Mutations in a nanobody directed at a bacterial Panacea domain protein

The target was a bacterial antitoxin SocA-like Panacea domain-containing protein.

Target sequence: MPDVSPENTGKYSVFDIANWFLSKGEMTHKKLQKLCYYAQAWCYALKGYRLEDTDYQAWIHGPVSPALWERFKSFAYDPIKIKGTVRLRIAPEDEALLNDVWDTYGENTGNALETLTHRELPWIEARRGYEPDERCTVVISPDTMASYYKSIYSGD

Starting nanobody (VHH), numbered sequentially rather than by an antibody scheme: EVQLVESGGGLVQPGGSLRLSCAASGFTFSSSIMSWVRQAPGKGLEWVATISKDGSKTDYVDSVKGRFTISRDNAKKSLYLQMNSLRAEDTAVYYCAKISSLHPLIYSRGQGTLVTVSS

The predicted pose of the binder on its target:
């Protein structure tokens, strides 16, 4: 699937980030997409750089990485089963972010996370002009991710 | 899985005191902001108090300031609420709440402990 962002370079492959979350436990494709989305979004908000080598598009069921979708679509609604080697080359400061994402969102179902993203400005903004059930491939703005999630940050 | 178990509730006369405890497990307690929330009969949830990760910063709803003290013991993974000068309007189920690392409106709570203030 073509990458529509002006730059596809991220600090990590989105698959390395996905494998990190999958090491925490089995989950559906929908849940994995939302966790990886939140990792990217919070990295923009708190650290100011692109964590993953993917954009997220404003699909009907929330933010979706086309690369992740292509890899995991065959699981449909079933939990993803890890069949490959997990790479553990995540810098400590980035792993701390992933732990915060897991702490915040990891106990939620994919459906609950979908509902949450539907109420947040980054997805809403990208959907403007589209009907709720209309196909949309607009890339969710990194600038909007940064500003929105920074504005709601609960840090001490 | 996050587990929060509240205790210490009971029946007390106006002007009395109670100390609520919350035992936490299943997460890094010292890395979490903690709160107490309460629900009076027939009413919605009301935030009562919040304490920072290291216990150095606290905040309270106005109706309990000067009467309630939130504290924590990170070594024992425990949260406390000292309630003094209790009033009938303090009657509620009190819940211990773990605030998530990133989002202030995502939290976990226990089953609660009932505090009844009546003569």

Every structure and binding outcome described here was predicted by computation, and none was measured.

Round 1. For binding to the target, H to N at position 103 of the binder's CDR3 loop was predicted to be beneficial. The histidine had rested against target I152 and made a backbone hydrogen bond to target S154, whereas the asparagine only grazed target T104, Y105, E120, I152 and S154. These faint contacts did not explain the gain. The variant became the running best.

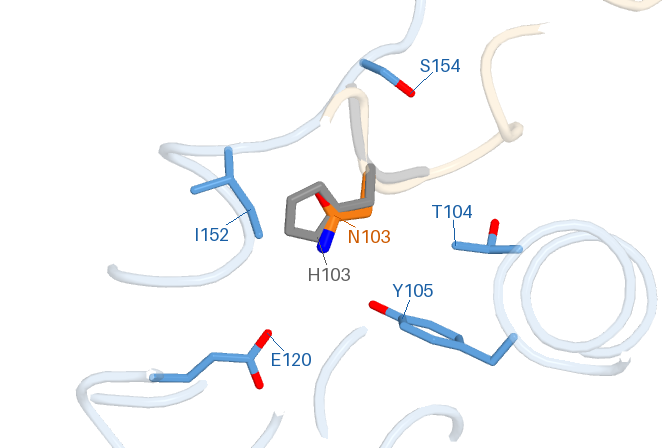
H to N at binder position 103, with the old side chain in gray, the new one in orange, and target T104, Y105, E120, I152 and S154 in blue. Each close-up shows one of several predicted models, with close polar atoms joined by dashes; the text follows the consensus of the predictions, so the two can differ.

Round 2. The mutation S to N at position 101, in CDR3, lowered predicted affinity and was dropped. The serine had lain against target D100 and D103, hydrogen bonding to target D103 and T104. The asparagine bonded to target D100, D103 and S154 but lost the packing, suggesting that close fit mattered more here than polar contacts.

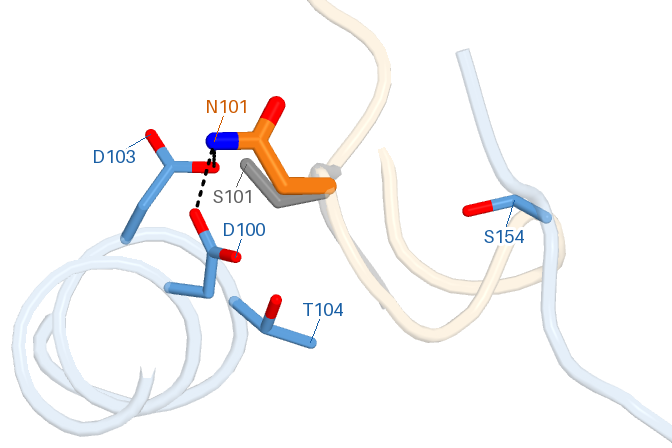
S to N at binder position 101, with target D100, D103, T104 and S154.

Round 3. Changing S to D at position 100, in CDR3, rendered the binder far less potent in predicted binding. The serine had sat against target T104, its backbone bonded to target S154. The variant could not be placed reliably and was discarded. Aspartate's extra bulk, or its negative charge near target D103, may have been responsible.

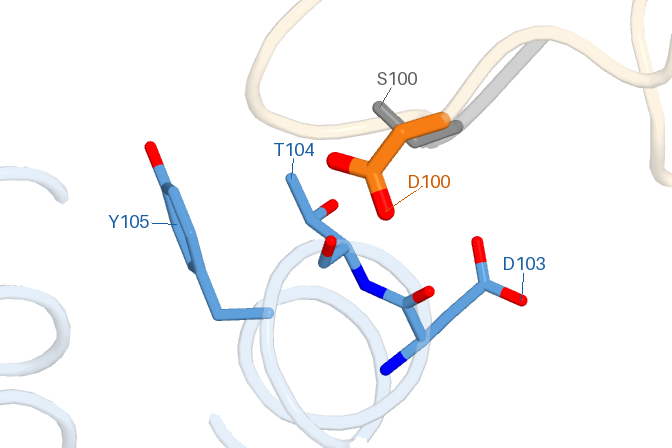
S to D at binder position 100, laid onto the earlier design's pose, with target D103, T104 and Y105.

Round 4. The binder was altered by L to E at position 102, in CDR3. Its modelled grip was thereby greatly loosened. The leucine had nestled among target W42, D100, V101, T104 and Y153, with backbone hydrogen bonds to target T104 and S154. No dependable binding mode emerged with glutamate, probably because a charge was costly to bury in this largely nonpolar pocket. Leucine was retained.

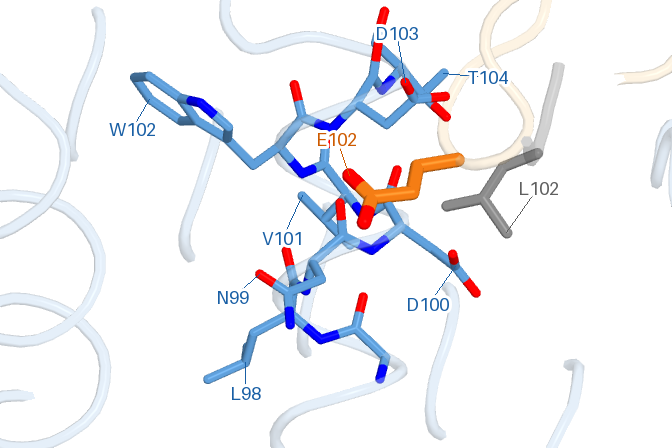
L to E at binder position 102, overlaid on the earlier pose, with target residues L97 through T104.

Round 5. Carrying K to H at position 98 and P to V at position 104, both in CDR3, the binder was predicted to bind far worse than the running best. The lysine had formed a salt bridge with target D103, and the proline had touched target S154. The variant's placement was uncertain, and it was dropped. Loss of the charge pair or of proline's rigidity could have contributed, but the two were not separated.

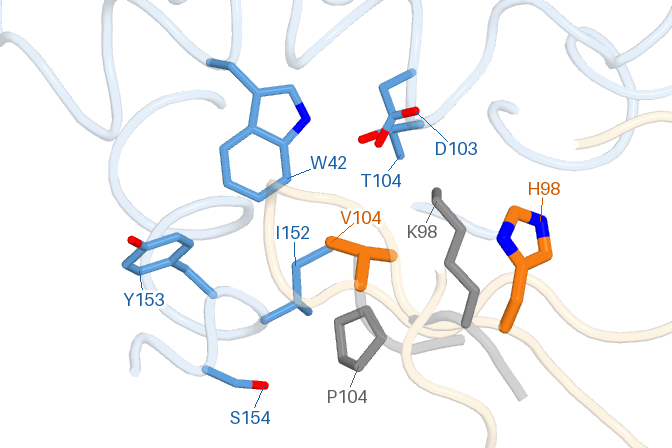
K to H at binder position 98 and P to V at 104, with target W42, D103, T104, I152, Y153 and S154.

Round 6. For predicted binding, S to G at both positions 100 and 101 was detrimental. The glycines made backbone hydrogen bonds to target T104 and S154, but the serines' packing against target D100, D103 and T104 disappeared. Binder K98 exchanged its salt bridge with target D103 for a bond to that residue's backbone, and binder I106 gained contact with target L116. Reduced packing and a more flexible loop plausibly explained the decline. Neither mutation was kept.

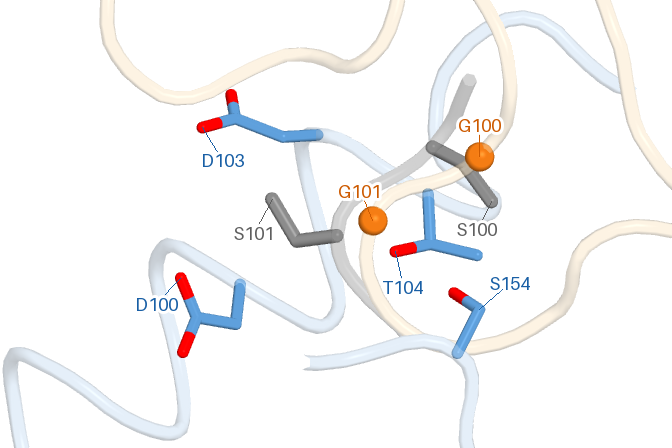
S to G at binder positions 100 and 101, with target D100, D103, T104 and S154.

Round 7. The mutation S to N at position 100 sent predicted affinity sharply down and was rejected. The serine had contacted target T104 and S154, while the variant yielded no trustworthy complex. Because neutral asparagine fared like aspartate, limited space seemed a likelier explanation than charge alone.

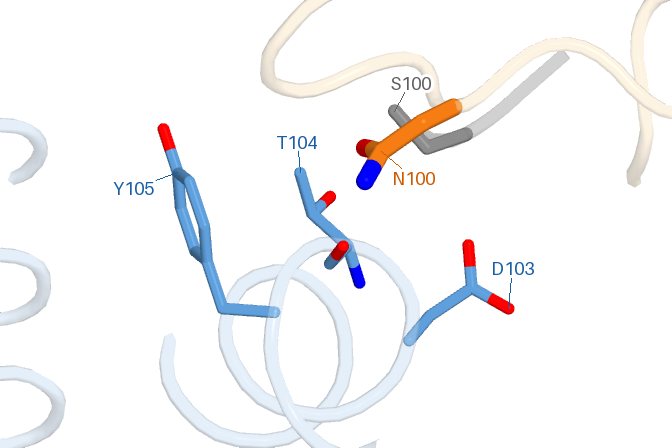
S to N at binder position 100, overlaid on the earlier pose, with target D103, T104 and Y105.

Round 8. Together, S to V at position 100 and P to N at position 104 rendered the binder much less potent in predicted binding. The original residues had packed against target T104 and S154, respectively, and their replacements left the binding geometry unresolved. Branched valine may have crowded position 100, although its effect was not isolated. The running best was unchanged.

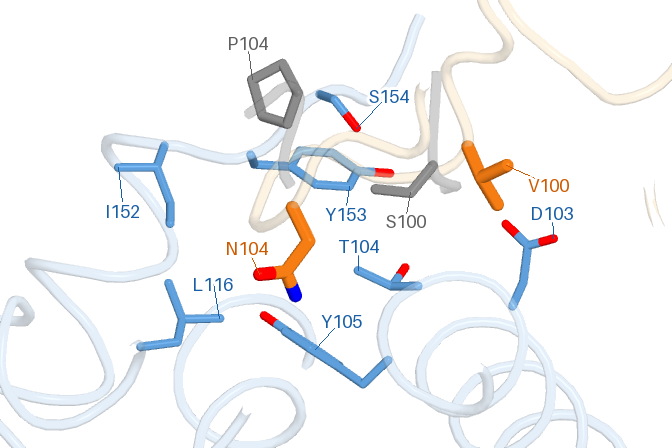
S to V at binder position 100 and P to N at 104, overlaid on the earlier pose, with target D103, T104, Y105, L116 and I152 through S154.

Round 9. The binder was altered by S to F at position 101. Its predicted hold on the target was severely weakened. The serine had fitted against target D100 and D103, but no reliable arrangement was found with phenylalanine. The ring was probably too large for the space beside these acidic residues, and it was not carried forward.

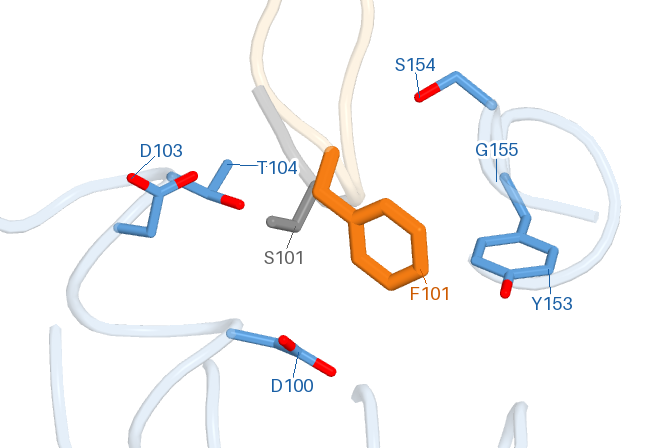
S to F at binder position 101, with target D100, D103, T104, Y153, S154 and G155.

Round 10. Carrying S to D at position 52, in CDR2, and L to T at position 102, the binder was expected to bind far worse than the running best. Binder S52 had made no steady target contact, whereas binder L102 had occupied the pocket by target W42 and V101. The variant could not be positioned with confidence and was dropped. Shorter, more polar threonine may have underfilled the pocket, though harm from the aspartate could not be excluded.

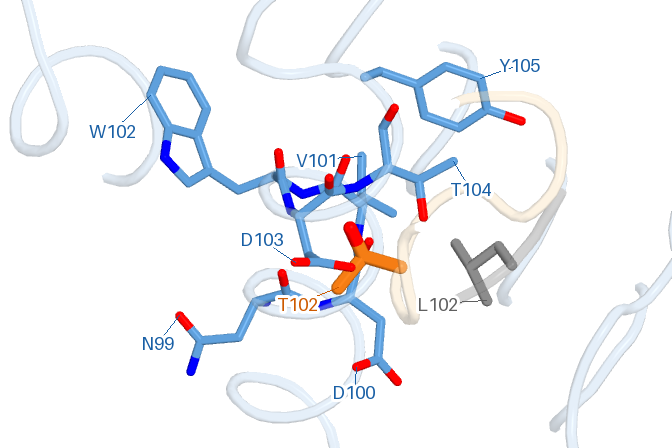
L to T at binder position 102, overlaid on the earlier pose, with target residues N99 through Y105.

Round 11. For binding to the target, S to Y at position 32, in CDR1, with L to N at position 105, in CDR3, was computed to be beneficial. The serine had lacked a stable contact, while the tyrosine both leaned on target D103 and hydrogen bonded to it. Neither residue at binder position 105 engaged the target steadily, and binder S101 lost its backbone bond to target T104. Tyrosine's reach offered a possible explanation, but neither mutation was tested alone. Both entered the running best.

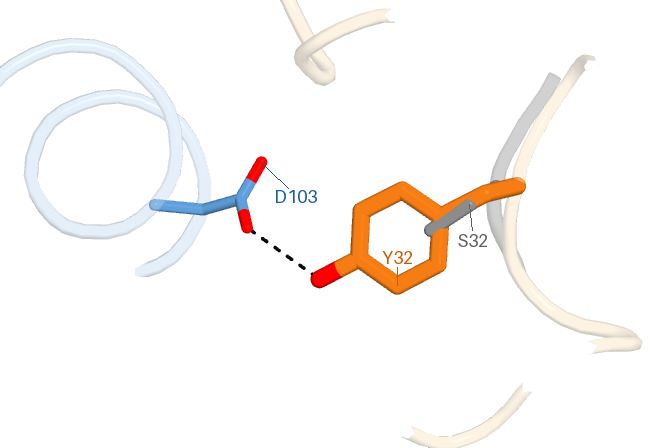
S to Y at binder position 32, with target D103.

Round 12. With S to G at position 101 and N to H at position 103, predicted affinity fell steeply. The serine had contacted target D100 and D103, and the asparagine's backbone had by then formed a bond to target S154. The variant had no well-defined placement and was set aside. The loss agreed in direction with rounds 1 and 6, but could not be apportioned between the mutations.

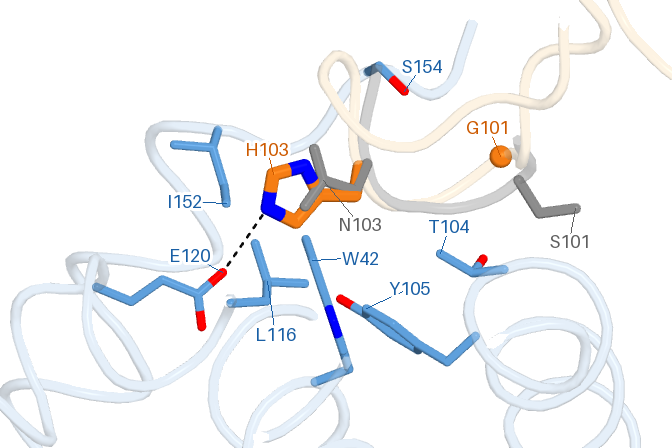
S to G at binder position 101 and N to H at 103, with target W42, T104, Y105, L116, E120, I152 and S154.

Round 13. Combining Y to N at position 32 with I to F at position 106, in CDR3, rendered the binder less potent in modelled binding. The asparagine kept a hydrogen bond to target D103 but lost tyrosine's packing. The phenylalanine touched target Y105 and L116, as isoleucine had, but met target N108 in place of T104. Either packing change could have been costly, and neither mutation was retained.

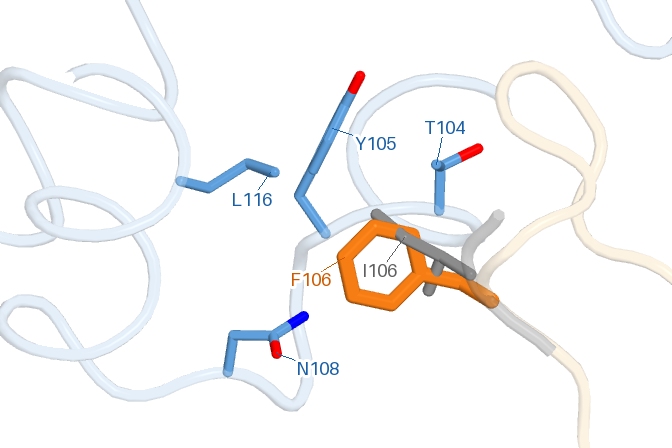
I to F at binder position 106, with target T104, Y105, N108 and L116.

Round 14. The binder was altered by K to S at position 57, in CDR2. Its predicted grip stayed about as it was. Neither side chain made a lasting contact with the target, consistent with a position outside the core interface. The running best kept its lysine.

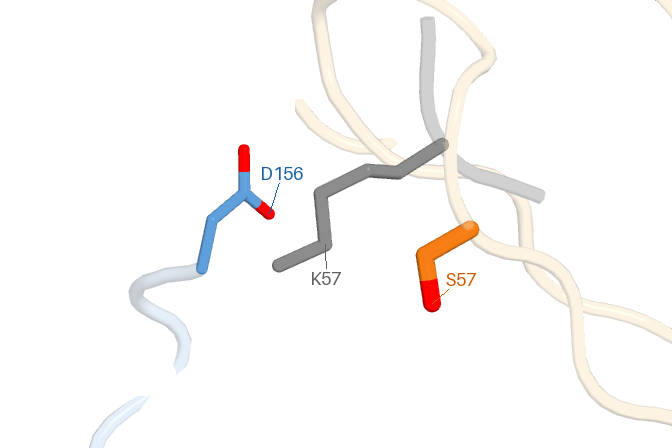
K to S at binder position 57, with target D156.

Round 15. Carrying I to S at position 106, the binder was predicted to bind far worse than the running best. The isoleucine had covered target T104, Y105 and L116, whereas the serine offered only a hydrogen bond to the backbone of target T104. That bond apparently could not replace the burial of nonpolar surface, and isoleucine stayed.

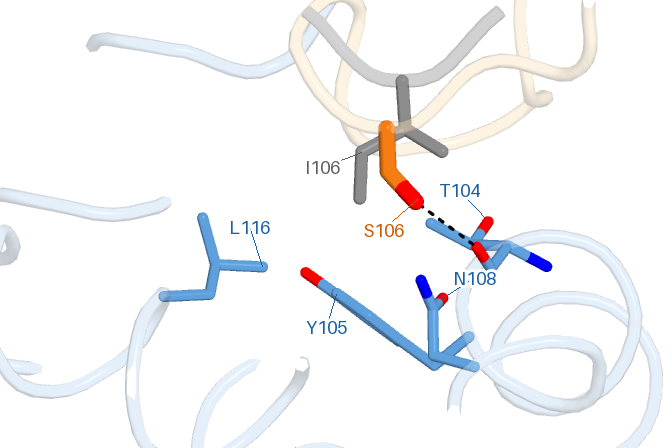
I to S at binder position 106, with target T104, Y105, N108 and L116.

Round 16. For predicted binding, S to P at position 101 was beneficial. The serine had touched target D100 and hydrogen bonded to target D103. Proline gave up those bonds and fitted against target D100, D103 and T104. Its compact ring may have matched this helical surface while stiffening the loop. The variant became the running best.

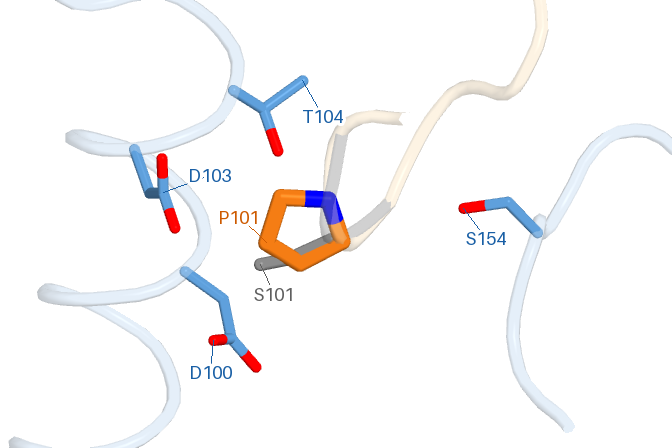
S to P at binder position 101, with target D100, D103, T104 and S154.

Round 17. The mutation P to Y at position 101 drove predicted affinity far down and was discarded. The tyrosine touched target D100 and G155 and hydrogen bonded to target Y153, S154 and G155, while binder I106 regained contact with target L116. However, proline's packing against target D103 and T104 was lost. As with phenylalanine, a bulky ring seemed to suit this position poorly, despite the added bonds.

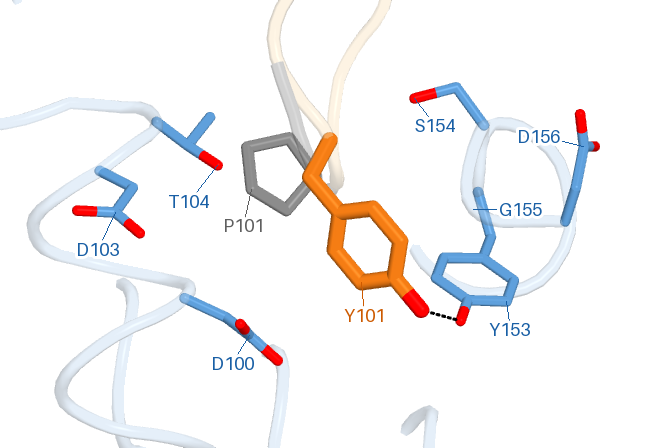
P to Y at binder position 101, with target D100, D103, T104 and Y153 through D156.

Round 18. Together, K to S at position 57 and P to R at position 104 rendered the binder more potent in predicted binding, and both were kept. The proline had simply rested on target S154. The arginine packed against target I152 and S154, bonded to both through its own backbone, and donated side-chain hydrogen bonds to the backbone of target S151 and Y153. Binder position 57 lost only a glancing contact with target D156. Since that mutation alone had been neutral in round 14, the arginine probably supplied the gain.

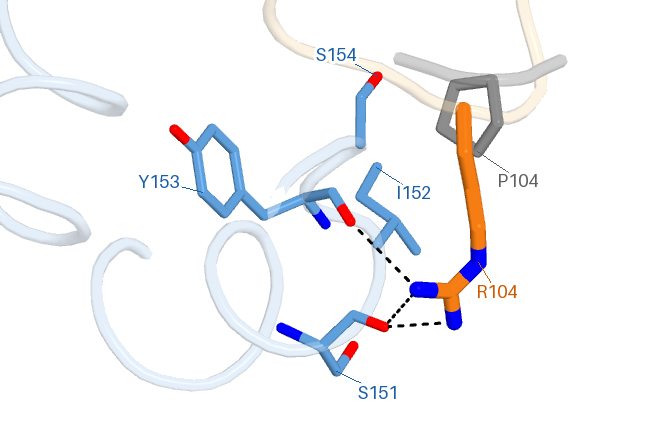
P to R at binder position 104, with target S151, I152, Y153 and S154.

The design from round 18 was the best overall, with a confidently modelled interface and far better predicted binding than the starting nanobody. Its new residues were Y32, S57, P101, N103, R104 and N105.

Final sequence: EVQLVESGGGLVQPGGSLRLSCAASGFTFSSYIMSWVRQAPGKGLEWVATISKDGSSTDYVDSVKGRFTISRDNAKKSLYLQMNSLRAEDTAVYYCAKISPLNRNIYSRGQGTLVTVSS

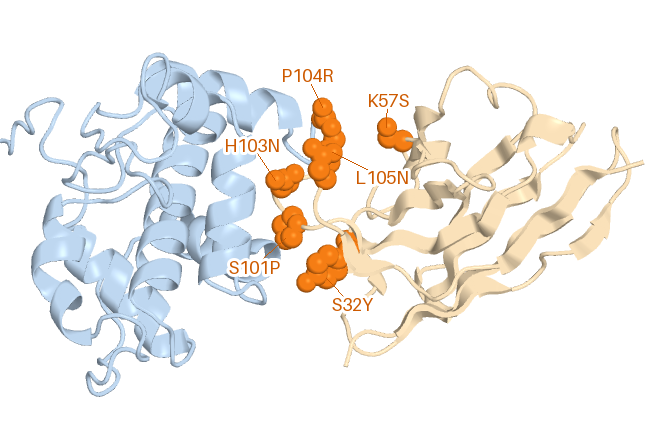
The whole final complex, with the target in pale blue, the binder in pale orange, and side chains that differ from the start as orange spheres.

Overall, the predictions favored a CDR3 that bridged the target's helical stretch from D100 to Y105 and its segment from S151 to S154. They favored aliphatic side chains at two binder positions: L102 in the pocket by target W42 and V101, and I106 against target Y105. Compact residues were preferred just before the leucine, with serine at binder position 100 and rigid proline at 101. After it, binder N103 was preferred to histidine, and the long hydrogen-bond donor R104 appeared to suit the target's backbone. In the final model, the backbone of binder positions 100, 102, 103 and 104 bonded to target S154, while binder Y32 reached target D103 from CDR1.

The predictions disfavored larger side chains at binder position 100, asparagine or aromatic rings at 101, glycine at both together, a negative charge at 102 and a small polar residue at 106. New hydrogen bonds accompanied better predicted binding when they came with packing, and worse predicted binding when they replaced it.